# Shaping a nanobody against the quinol monooxygenase YgiN

The target was the quinol monooxygenase YgiN from Breoghania corrubedonensis, or possibly one domain of it.

Target sequence: MQTEGVVKELFSIVEVDLKPQYREVYLEAARAMIDAHRADPGLIAQAIHVSPTDPGHCIITIAWRDAHALKAHCDSQSLKTFLKETAPFVARPSIMRTYSIEKEQTLL

Starting nanobody (VHH) sequence: EVQLVESGGGLVQTGDSLRLSCAASGSDISDYFMAWFRQAPGKQRELVARVSPEGSTWYADFAKVRFTISRDTAKQTVYLQMSSLRPEDTAVYYCAVITNDRDYWGQGTQVTVSS

This is the structural model for those sequences.
């Protein structure tokens, strides 16, 4: 039986402000978490991006199949462990902003 | 406030081992990340190794095989065991307590490795 609900894809941007001396230890931890979650249900894509001009700034982008996948990630023990172990390396708490995708266009 | 005193540095030969110690006072370190940094002349201070309150470790690439960080919470002490020392390991080594607000630092101990 098919569901009658509408499933909306989501996109999250996490802004991370690092203490510069801990940049490499943070990036290694973040890459390891991304790799460990590569096959998670409902996780479409995840990547970490560094600034070419501000070594203390990076962004994590995450594409979700639906809100259930986002909630499962946010509630996961692996995320809780990651946040606890990396907290001393950030200058301030990271901020996640999540957007529902209503329309996608490719423009050249 | 946390006070940190490093010891165990000195002049050694290439290939030797040294164990650095960092004694903490003024606060219980069992709930904090602890780290070793080093600063060679004319270079920026760089992270060598850190240990979490739970005992998980991280090492810079140059340290991964040759150095071991450990701690003894009963003695309020963190250690850096260094082996197979090379002239490029010559630096002042600093102990740090890492907190969310700020890091606390010792005064450092000099390690000099001669050819």
């Amino acid at each position: 039986m098919q569901t009658e609900g509408v499933v909306k894809e989501l996109f999250s941007i996490v802004e991370v402000d690092l203490k510069p001396q801990y940049r490499e230890v943070y990036l290694e931890a973040a890459r390891a978490m991304i790799d460990a979650h590569r096959a998670d249900p409902g996780l479409i894509a995840q990547a970490i991006h560094v600034s070419p001009t501000d070594p203390g700034h990076c962004i994590i982008t995450i594409a979700w199949r639906d809100a259930h996948a986002l909630k499962a990630h946010c509630d996961s023990q692996s995320l809780k462990t990651f946040l606890k172990e990396t907290a001393p390396f950030v200058a301030r708490p990271s901020i996640m902003r999540t957007y529902s995708i209503e329309k996608e266009q490719t423009l050249l | 406030e946390v006070q940190l005193v490093e010891s165990g540095g000195g002049l050694v030969q290439t290939g030797d081992s040294l164990r650095l110690s960092c004694a903490a006072s003024g606060s219980d370190i069992s709930d904090y990340f602890m780290a070793w940094f080093r600063q060679a002349p004319g270079k920026q201070r760089e992270l060598v190794a850190r240990v979490s309150p739970e005992g998980s470790t991280w090492y810079a690439d140059f340290a991964k095989v040759r150095f071991t960080i450990s701690r003894d919470t009963a003695k309020q002490t963190v250690y850096l065991q260094m082996s197979s020392l090379r002239p490029e390991d010559t630096a002042v080594y600093y102990c740090a307590v890492i907190t969310n607000d700020r890091d606390y630092w010792g005064q450092g101990t000099q390690v000099t490795v001669s050819s």

The site on the target comprised the loop residues Lys19, Gln21 and Tyr22 and the helical residues Glu24, Val25, Glu28, Glu85, Ala87, Pro88 and Phe89. Numbering is sequential along each chain and follows no antibody scheme. All structures and outcomes here were computed, so they are plausible predictions that no measurement has verified.

Each variant was made from, and compared with, the best design so far. At first this was the starting nanobody, which had no reliable modelled position on the target.

## The CDR2 and CDR3 loops

The swap Glu54→Ser, in the binder's CDR2, loosened its predicted hold on the target. Neither version could be placed with confidence, so no contact explained the loss, and Glu54 stayed.

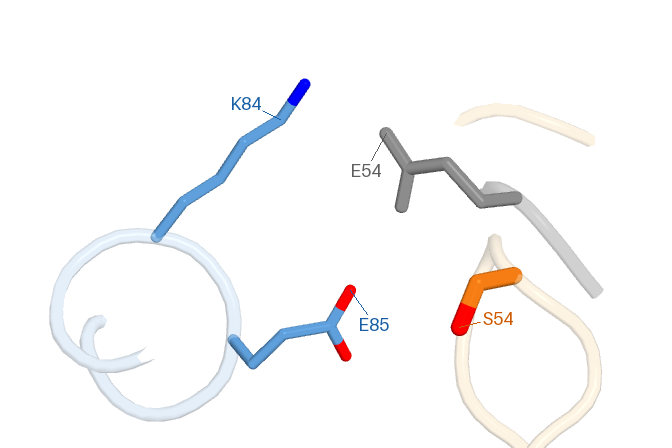
Glu54→Ser near target Lys84 and Glu85, with the old side chain gray, the new one orange and target residues blue. Only one of the repeated predictions is pictured each time, with dashes for its possible hydrogen bonds; the text goes by what most predictions agree on, which may be fewer bonds.

Asn100→Phe, in CDR3, was expected to leave the nanobody binding less tightly. A small polar amide became a large aromatic ring, but the complex remained too uncertain to show why that mattered. Asn100 was retained.

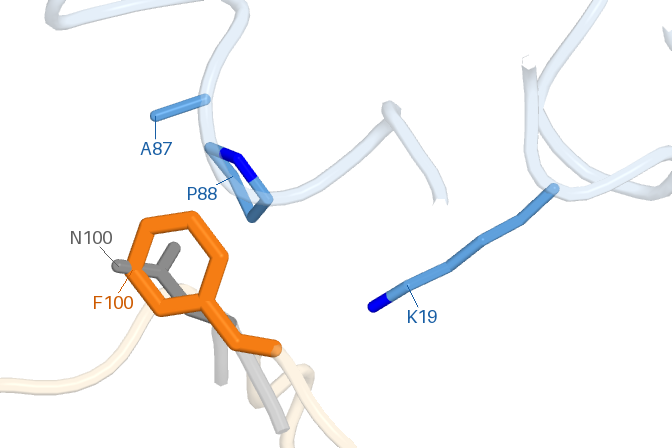
Asn100→Phe near target Lys19, Ala87 and Pro88.

For Ile98→Pro, also in CDR3, the computed effect on binding was highly favorable. The nanobody now took up a defined position, with Pro98 nestled against target Tyr22, Pro88 and Phe89. Proline restricts the backbone and offers a compact ring that sits well against aromatic faces, so it may have both shaped the loop and fitted this nonpolar patch. The swap was carried forward.

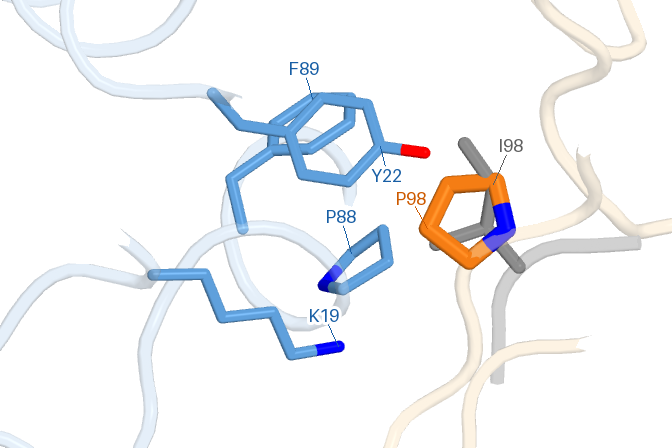
Ile98→Pro with target Lys19, Tyr22, Pro88 and Phe89.

With Asp103→Gly in CDR3, the complex was predicted to be far weaker than that of the best design so far. Asp103 had rested against target Lys19, formed a salt bridge with it and hydrogen-bonded to target Gln21. Glycine has no side chain to do this work, and the binder's placement became uncertain again. Asp103 stayed.

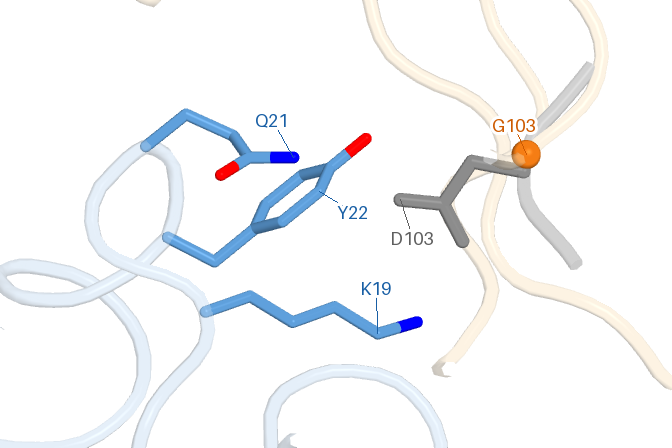
Asp103→Gly laid onto the earlier design's pose, with target Lys19, Gln21 and Tyr22.

## CDR1 and CDR2 around target Glu85

All told, the Phe33→His variant, altered in CDR1, was predicted to bind more strongly. Phe33 had lain against target Glu85, Pro88 and Phe89. Histidine kept those contacts and added a hydrogen bond to the Glu85 backbone, although binder Trp58 lost its hydrogen bond to target Glu28. A smaller, polar ring may have suited this spot, where backbone lay accessible beside nonpolar side chains. His33 joined Pro98 in the best design so far.

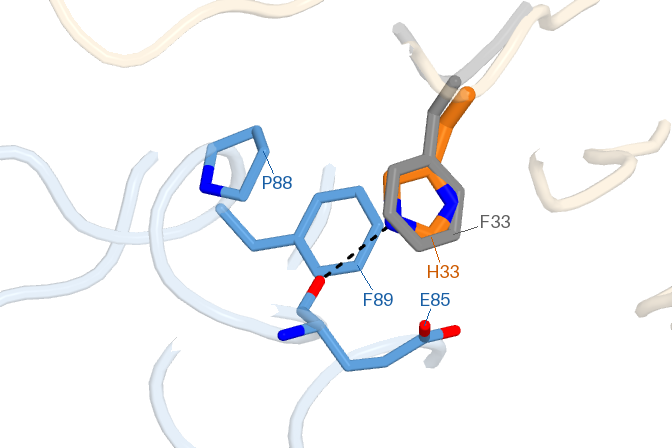
Phe33→His with target Glu85, Pro88 and Phe89.

In the model, the CDR2 variant Arg50→Phe engaged the target far less strongly. Arg50 had touched target Val25 and made a salt bridge with Glu85. Phenylalanine still met Val25 and also reached target Phe89, but could not pair with the charge. Binder Pro98 lost contact with Phe89, while binder Trp58 left target Glu24 and regained its hydrogen bond to Glu28. The gains apparently could not repay the lost salt bridge and disturbed packing, and Arg50 was kept.

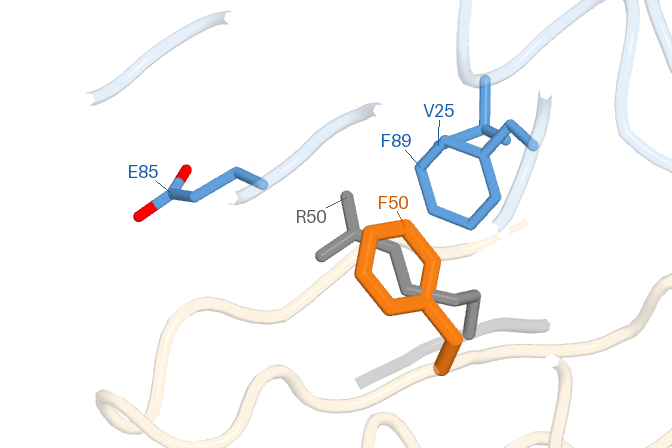
Arg50→Phe with target Val25, Glu85 and Phe89.

The swap His33→Tyr made the binder's predicted hold much looser. Tyrosine touched the same target residues, Glu85, Pro88 and Phe89, and also hydrogen-bonded to the Glu85 backbone, so the contacts did not explain the loss. That bond alone evidently could not account for histidine's advantage. Since phenylalanine and tyrosine are both larger, ring size may have mattered. His33 remained.

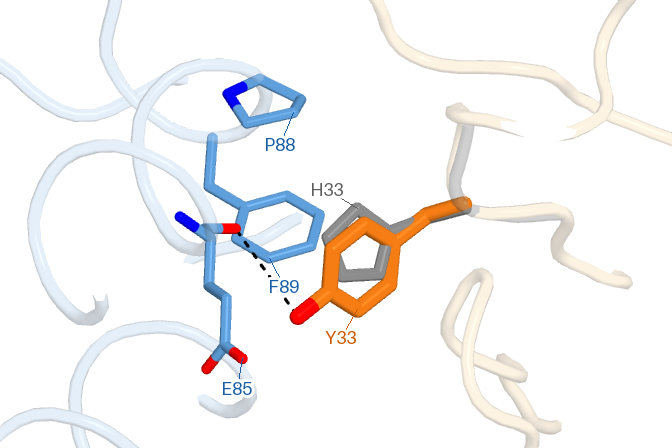
His33→Tyr with target Glu85, Pro88 and Phe89.

## CDR3 beside target Lys19 and Tyr22

Pro98→Ser was expected to leave the nanobody binding far less tightly. A small hydroxyl side chain replaced the ring that had met target Tyr22, Pro88 and Phe89, and no dependable arrangement of the complex remained. Lost nonpolar surface and a freer backbone were both plausible causes.

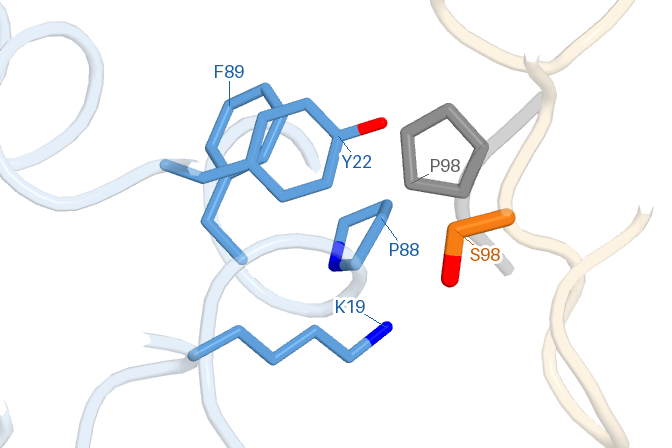
Pro98→Ser laid onto the earlier design's pose, with target Lys19, Tyr22, Pro88 and Phe89.

For Pro98→Lys, the computed effect on binding was strongly unfavorable. Again the binder could not be positioned reliably. A long, flexible, positively charged chain was probably a poor substitute for proline on a nonpolar patch near target Lys19. Pro98 was kept over both serine and lysine.

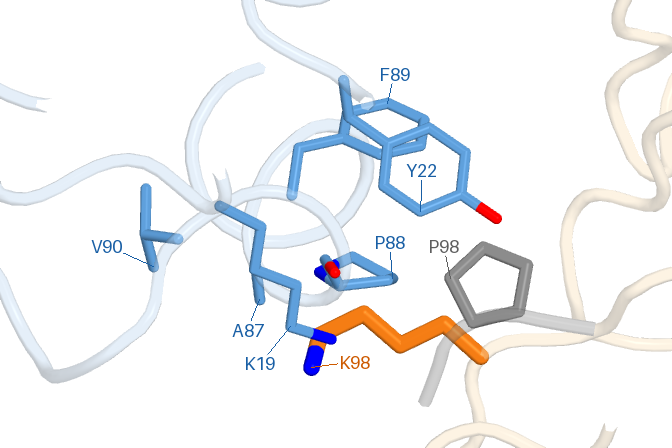
Pro98→Lys laid onto the earlier design's pose, with target residues including Lys19, Tyr22, Pro88 and Phe89.

With Thr99→Tyr, the modelled complex was weaker than that of the best design so far. Both residues hydrogen-bonded to target Lys19 through their own backbone, so the ring added no contact. Nearby, binder Asp103 gained contact and a hydrogen bond with target Tyr22 but no longer lay snugly against Lys19. That shift may have contributed, and the swap was dropped.

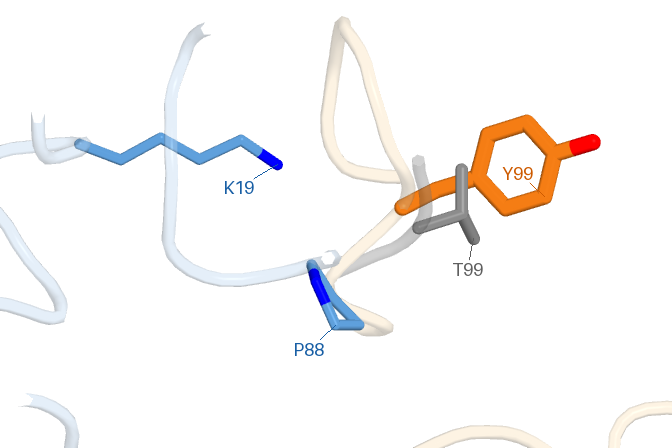
Thr99→Tyr with target Lys19 and Pro88.

## CDR2 on the helix bearing target Glu28

Overall, the Trp58→His variant was predicted to bind about as strongly as the best design so far. Like tryptophan, histidine lay across target Glu24, Val25 and Glu28. It added a hydrogen bond to Glu28, while Leu47 in the binder's framework lost contact with target Tyr22. Gain and loss may have cancelled, and Trp58 stayed.

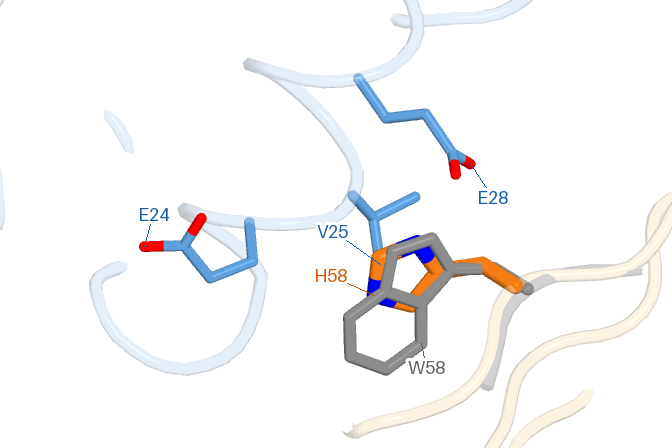
Trp58→His with target Glu24, Val25 and Glu28.

## CDR3 along target Gln21 and Tyr22

In the model, the Asp103→Tyr variant engaged the target far less strongly. Aspartate had paired with target Lys19 and hydrogen-bonded to Gln21, whereas the tyrosine variant had no trustworthy placement. Tyrosine can form hydrogen bonds but is bulky and neutral, which suggested that this position needed a compact negative charge. Asp103 was retained.

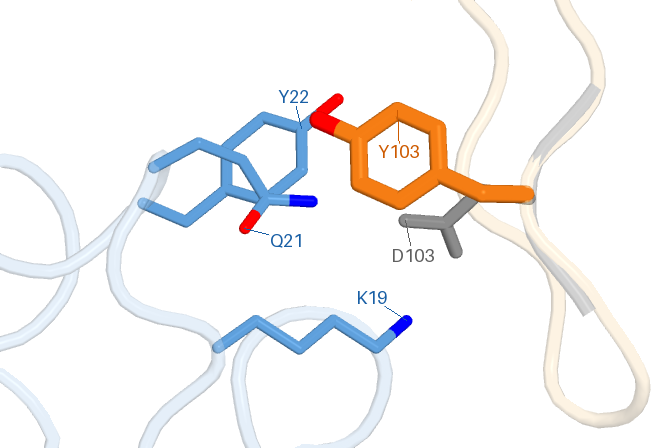
Asp103→Tyr laid onto the earlier design's pose, with target Lys19, Gln21 and Tyr22.

The swap Pro98→Gly greatly loosened the predicted hold and was discarded. The complex lost its defined geometry. Glycine has the most flexible backbone and no side chain to lay against target Tyr22, Pro88 and Phe89, so it removed both of proline's likely advantages.

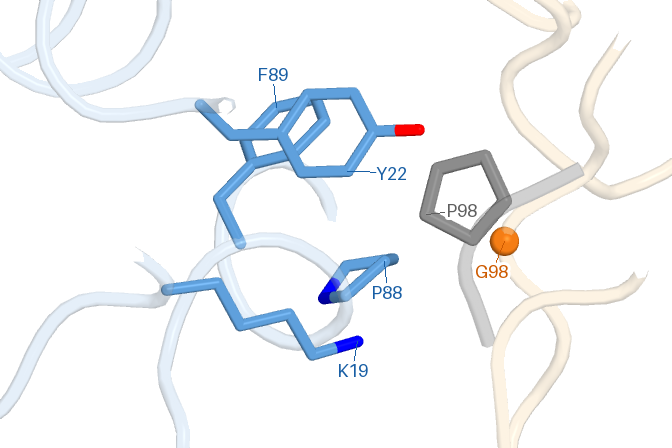
Pro98→Gly laid onto the earlier design's pose, with target Lys19, Tyr22, Pro88 and Phe89.

Pro98→Val was expected to leave the nanobody binding less tightly. Valine still touched target Tyr22 but missed Pro88 and Phe89. Binder Asp103 lost its packing and salt bridge with target Lys19, and binder Arg50 left target Val25. New hydrogen bonds to the target did not compensate: Trp58 to Glu28, the Asn100 backbone to Lys19, and Asp103 to Tyr22. Together with the original isoleucine, this suggested that nonpolar character was insufficient without proline's shape or rigidity. Pro98 stayed.

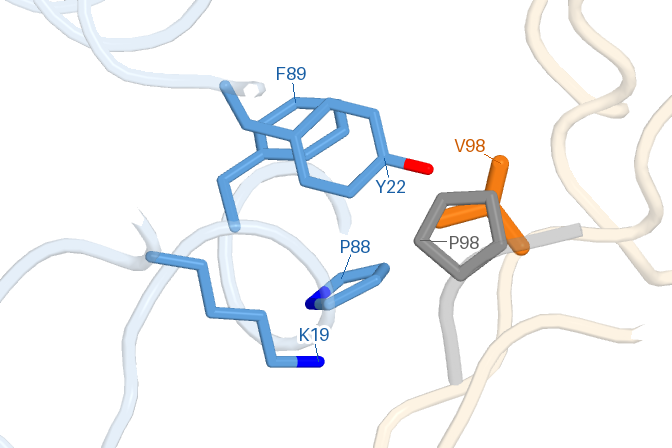
Pro98→Val with target Lys19, Tyr22, Pro88 and Phe89.

## Around the charges of target Glu85 and Lys19

For Glu54→Thr, the computed effect on binding was roughly neutral. Glu54 had held its negative charge near that of target Glu85, while threonine made no consistent target contact. Removing a like charge might seem helpful, but neither threonine here nor serine in the starting design brought a benefit, so any repulsion was probably minor. Glu54 remained.

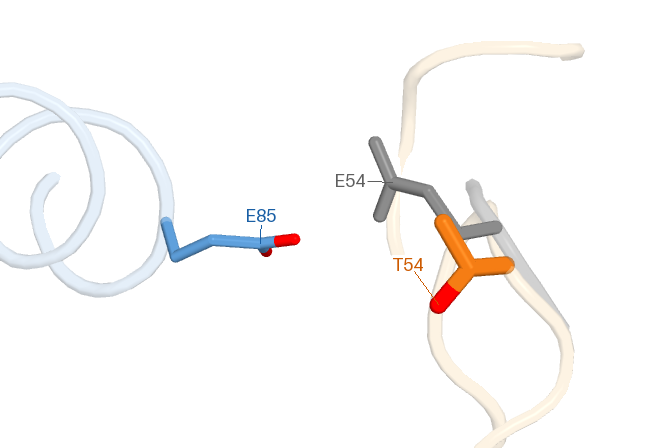
Glu54→Thr with target Glu85.

With Thr99→Glu, the complex was predicted to be less tight than that of the best design so far. The backbone hydrogen bond to target Lys19 persisted, but the new carboxylate formed no salt bridge with it, and binder Asp103 lost its close fit against that lysine. Simply placing an opposite charge nearby did not create a pairing, and the swap was set aside.

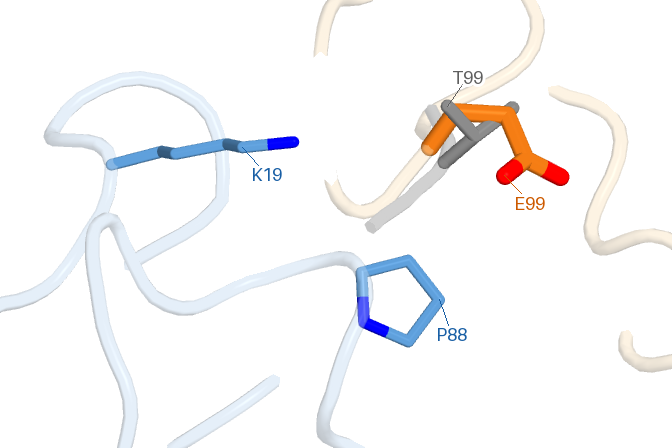
Thr99→Glu with target Lys19 and Pro88.

All told, the Asp103→Ala variant was predicted to bind far more weakly. A methyl group could replace neither the salt bridge to target Lys19 nor the hydrogen bond to Gln21, and the binder's position became unresolved. Glycine, tyrosine and alanine differ widely in size, so the missing carboxylate was the likeliest common cause. Asp103 was kept.

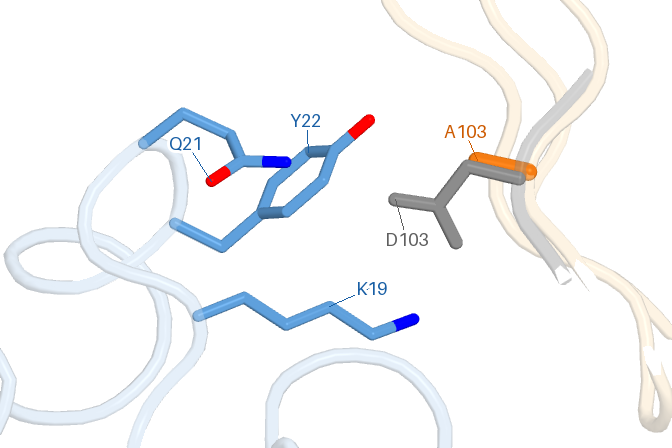
Asp103→Ala laid onto the earlier design's pose, with target Lys19, Gln21 and Tyr22.

The Thr99→Gln variant was computed to engage the target less strongly and was not adopted. Its backbone hydrogen bond to target Lys19 was unchanged, and the contacts offered no explanation. Tyrosine, glutamate and glutamine all lack threonine's short, β-branched shape, which may have helped to set the loop's conformation.

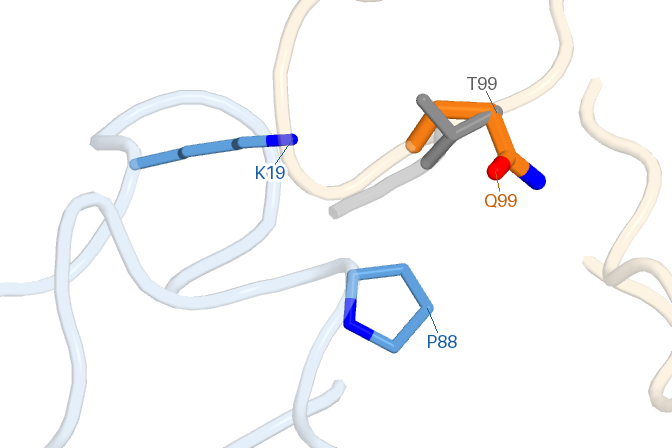
Thr99→Gln with target Lys19 and Pro88.

## The interface as a whole

The best design overall was Phe33→His + Ile98→Pro. It was predicted to bind far better than the starting nanobody, although its interface was modelled with only moderate confidence.

Final sequence: EVQLVESGGGLVQTGDSLRLSCAASGSDISDYHMAWFRQAPGKQRELVARVSPEGSTWYADFAKVRFTISRDTAKQTVYLQMSSLRPEDTAVYYCAVPTNDRDYWGQGTQVTVSS

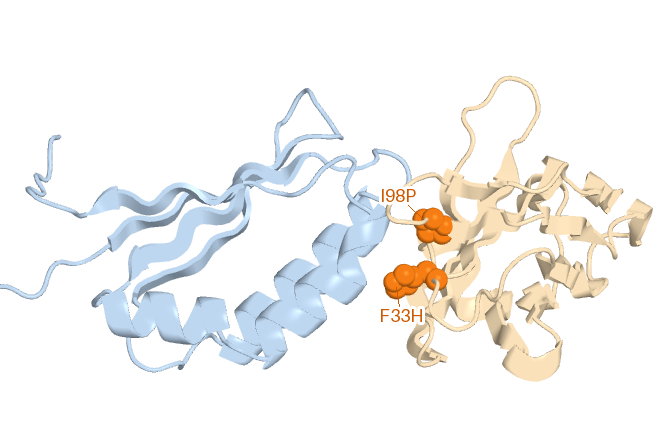
The final complex, with the target pale blue, the binder pale orange and the side chains from Phe33→His + Ile98→Pro as orange spheres.

The predictions favored a binder with proline at 98 against target Tyr22, Pro88 and Phe89, and a small polar ring, histidine, at 33 beside the target's Glu85 backbone. They also favored complementary charges, with binder Asp103 meeting target Lys19 and Gln21, and binder Arg50 meeting target Glu85. Threonine was preferred at 99, where the binder's backbone made the bond to Lys19. Binder framework residues Phe37 and Leu47 also lay against target Tyr22, but neither was varied.

Binder positions 54 and 58 tolerated threonine and histidine, respectively, without predicted gain. The models argued against flexible or merely nonpolar substitutes for Pro98, removing the charge at 50 or 103, larger rings at 33 and longer side chains at 99.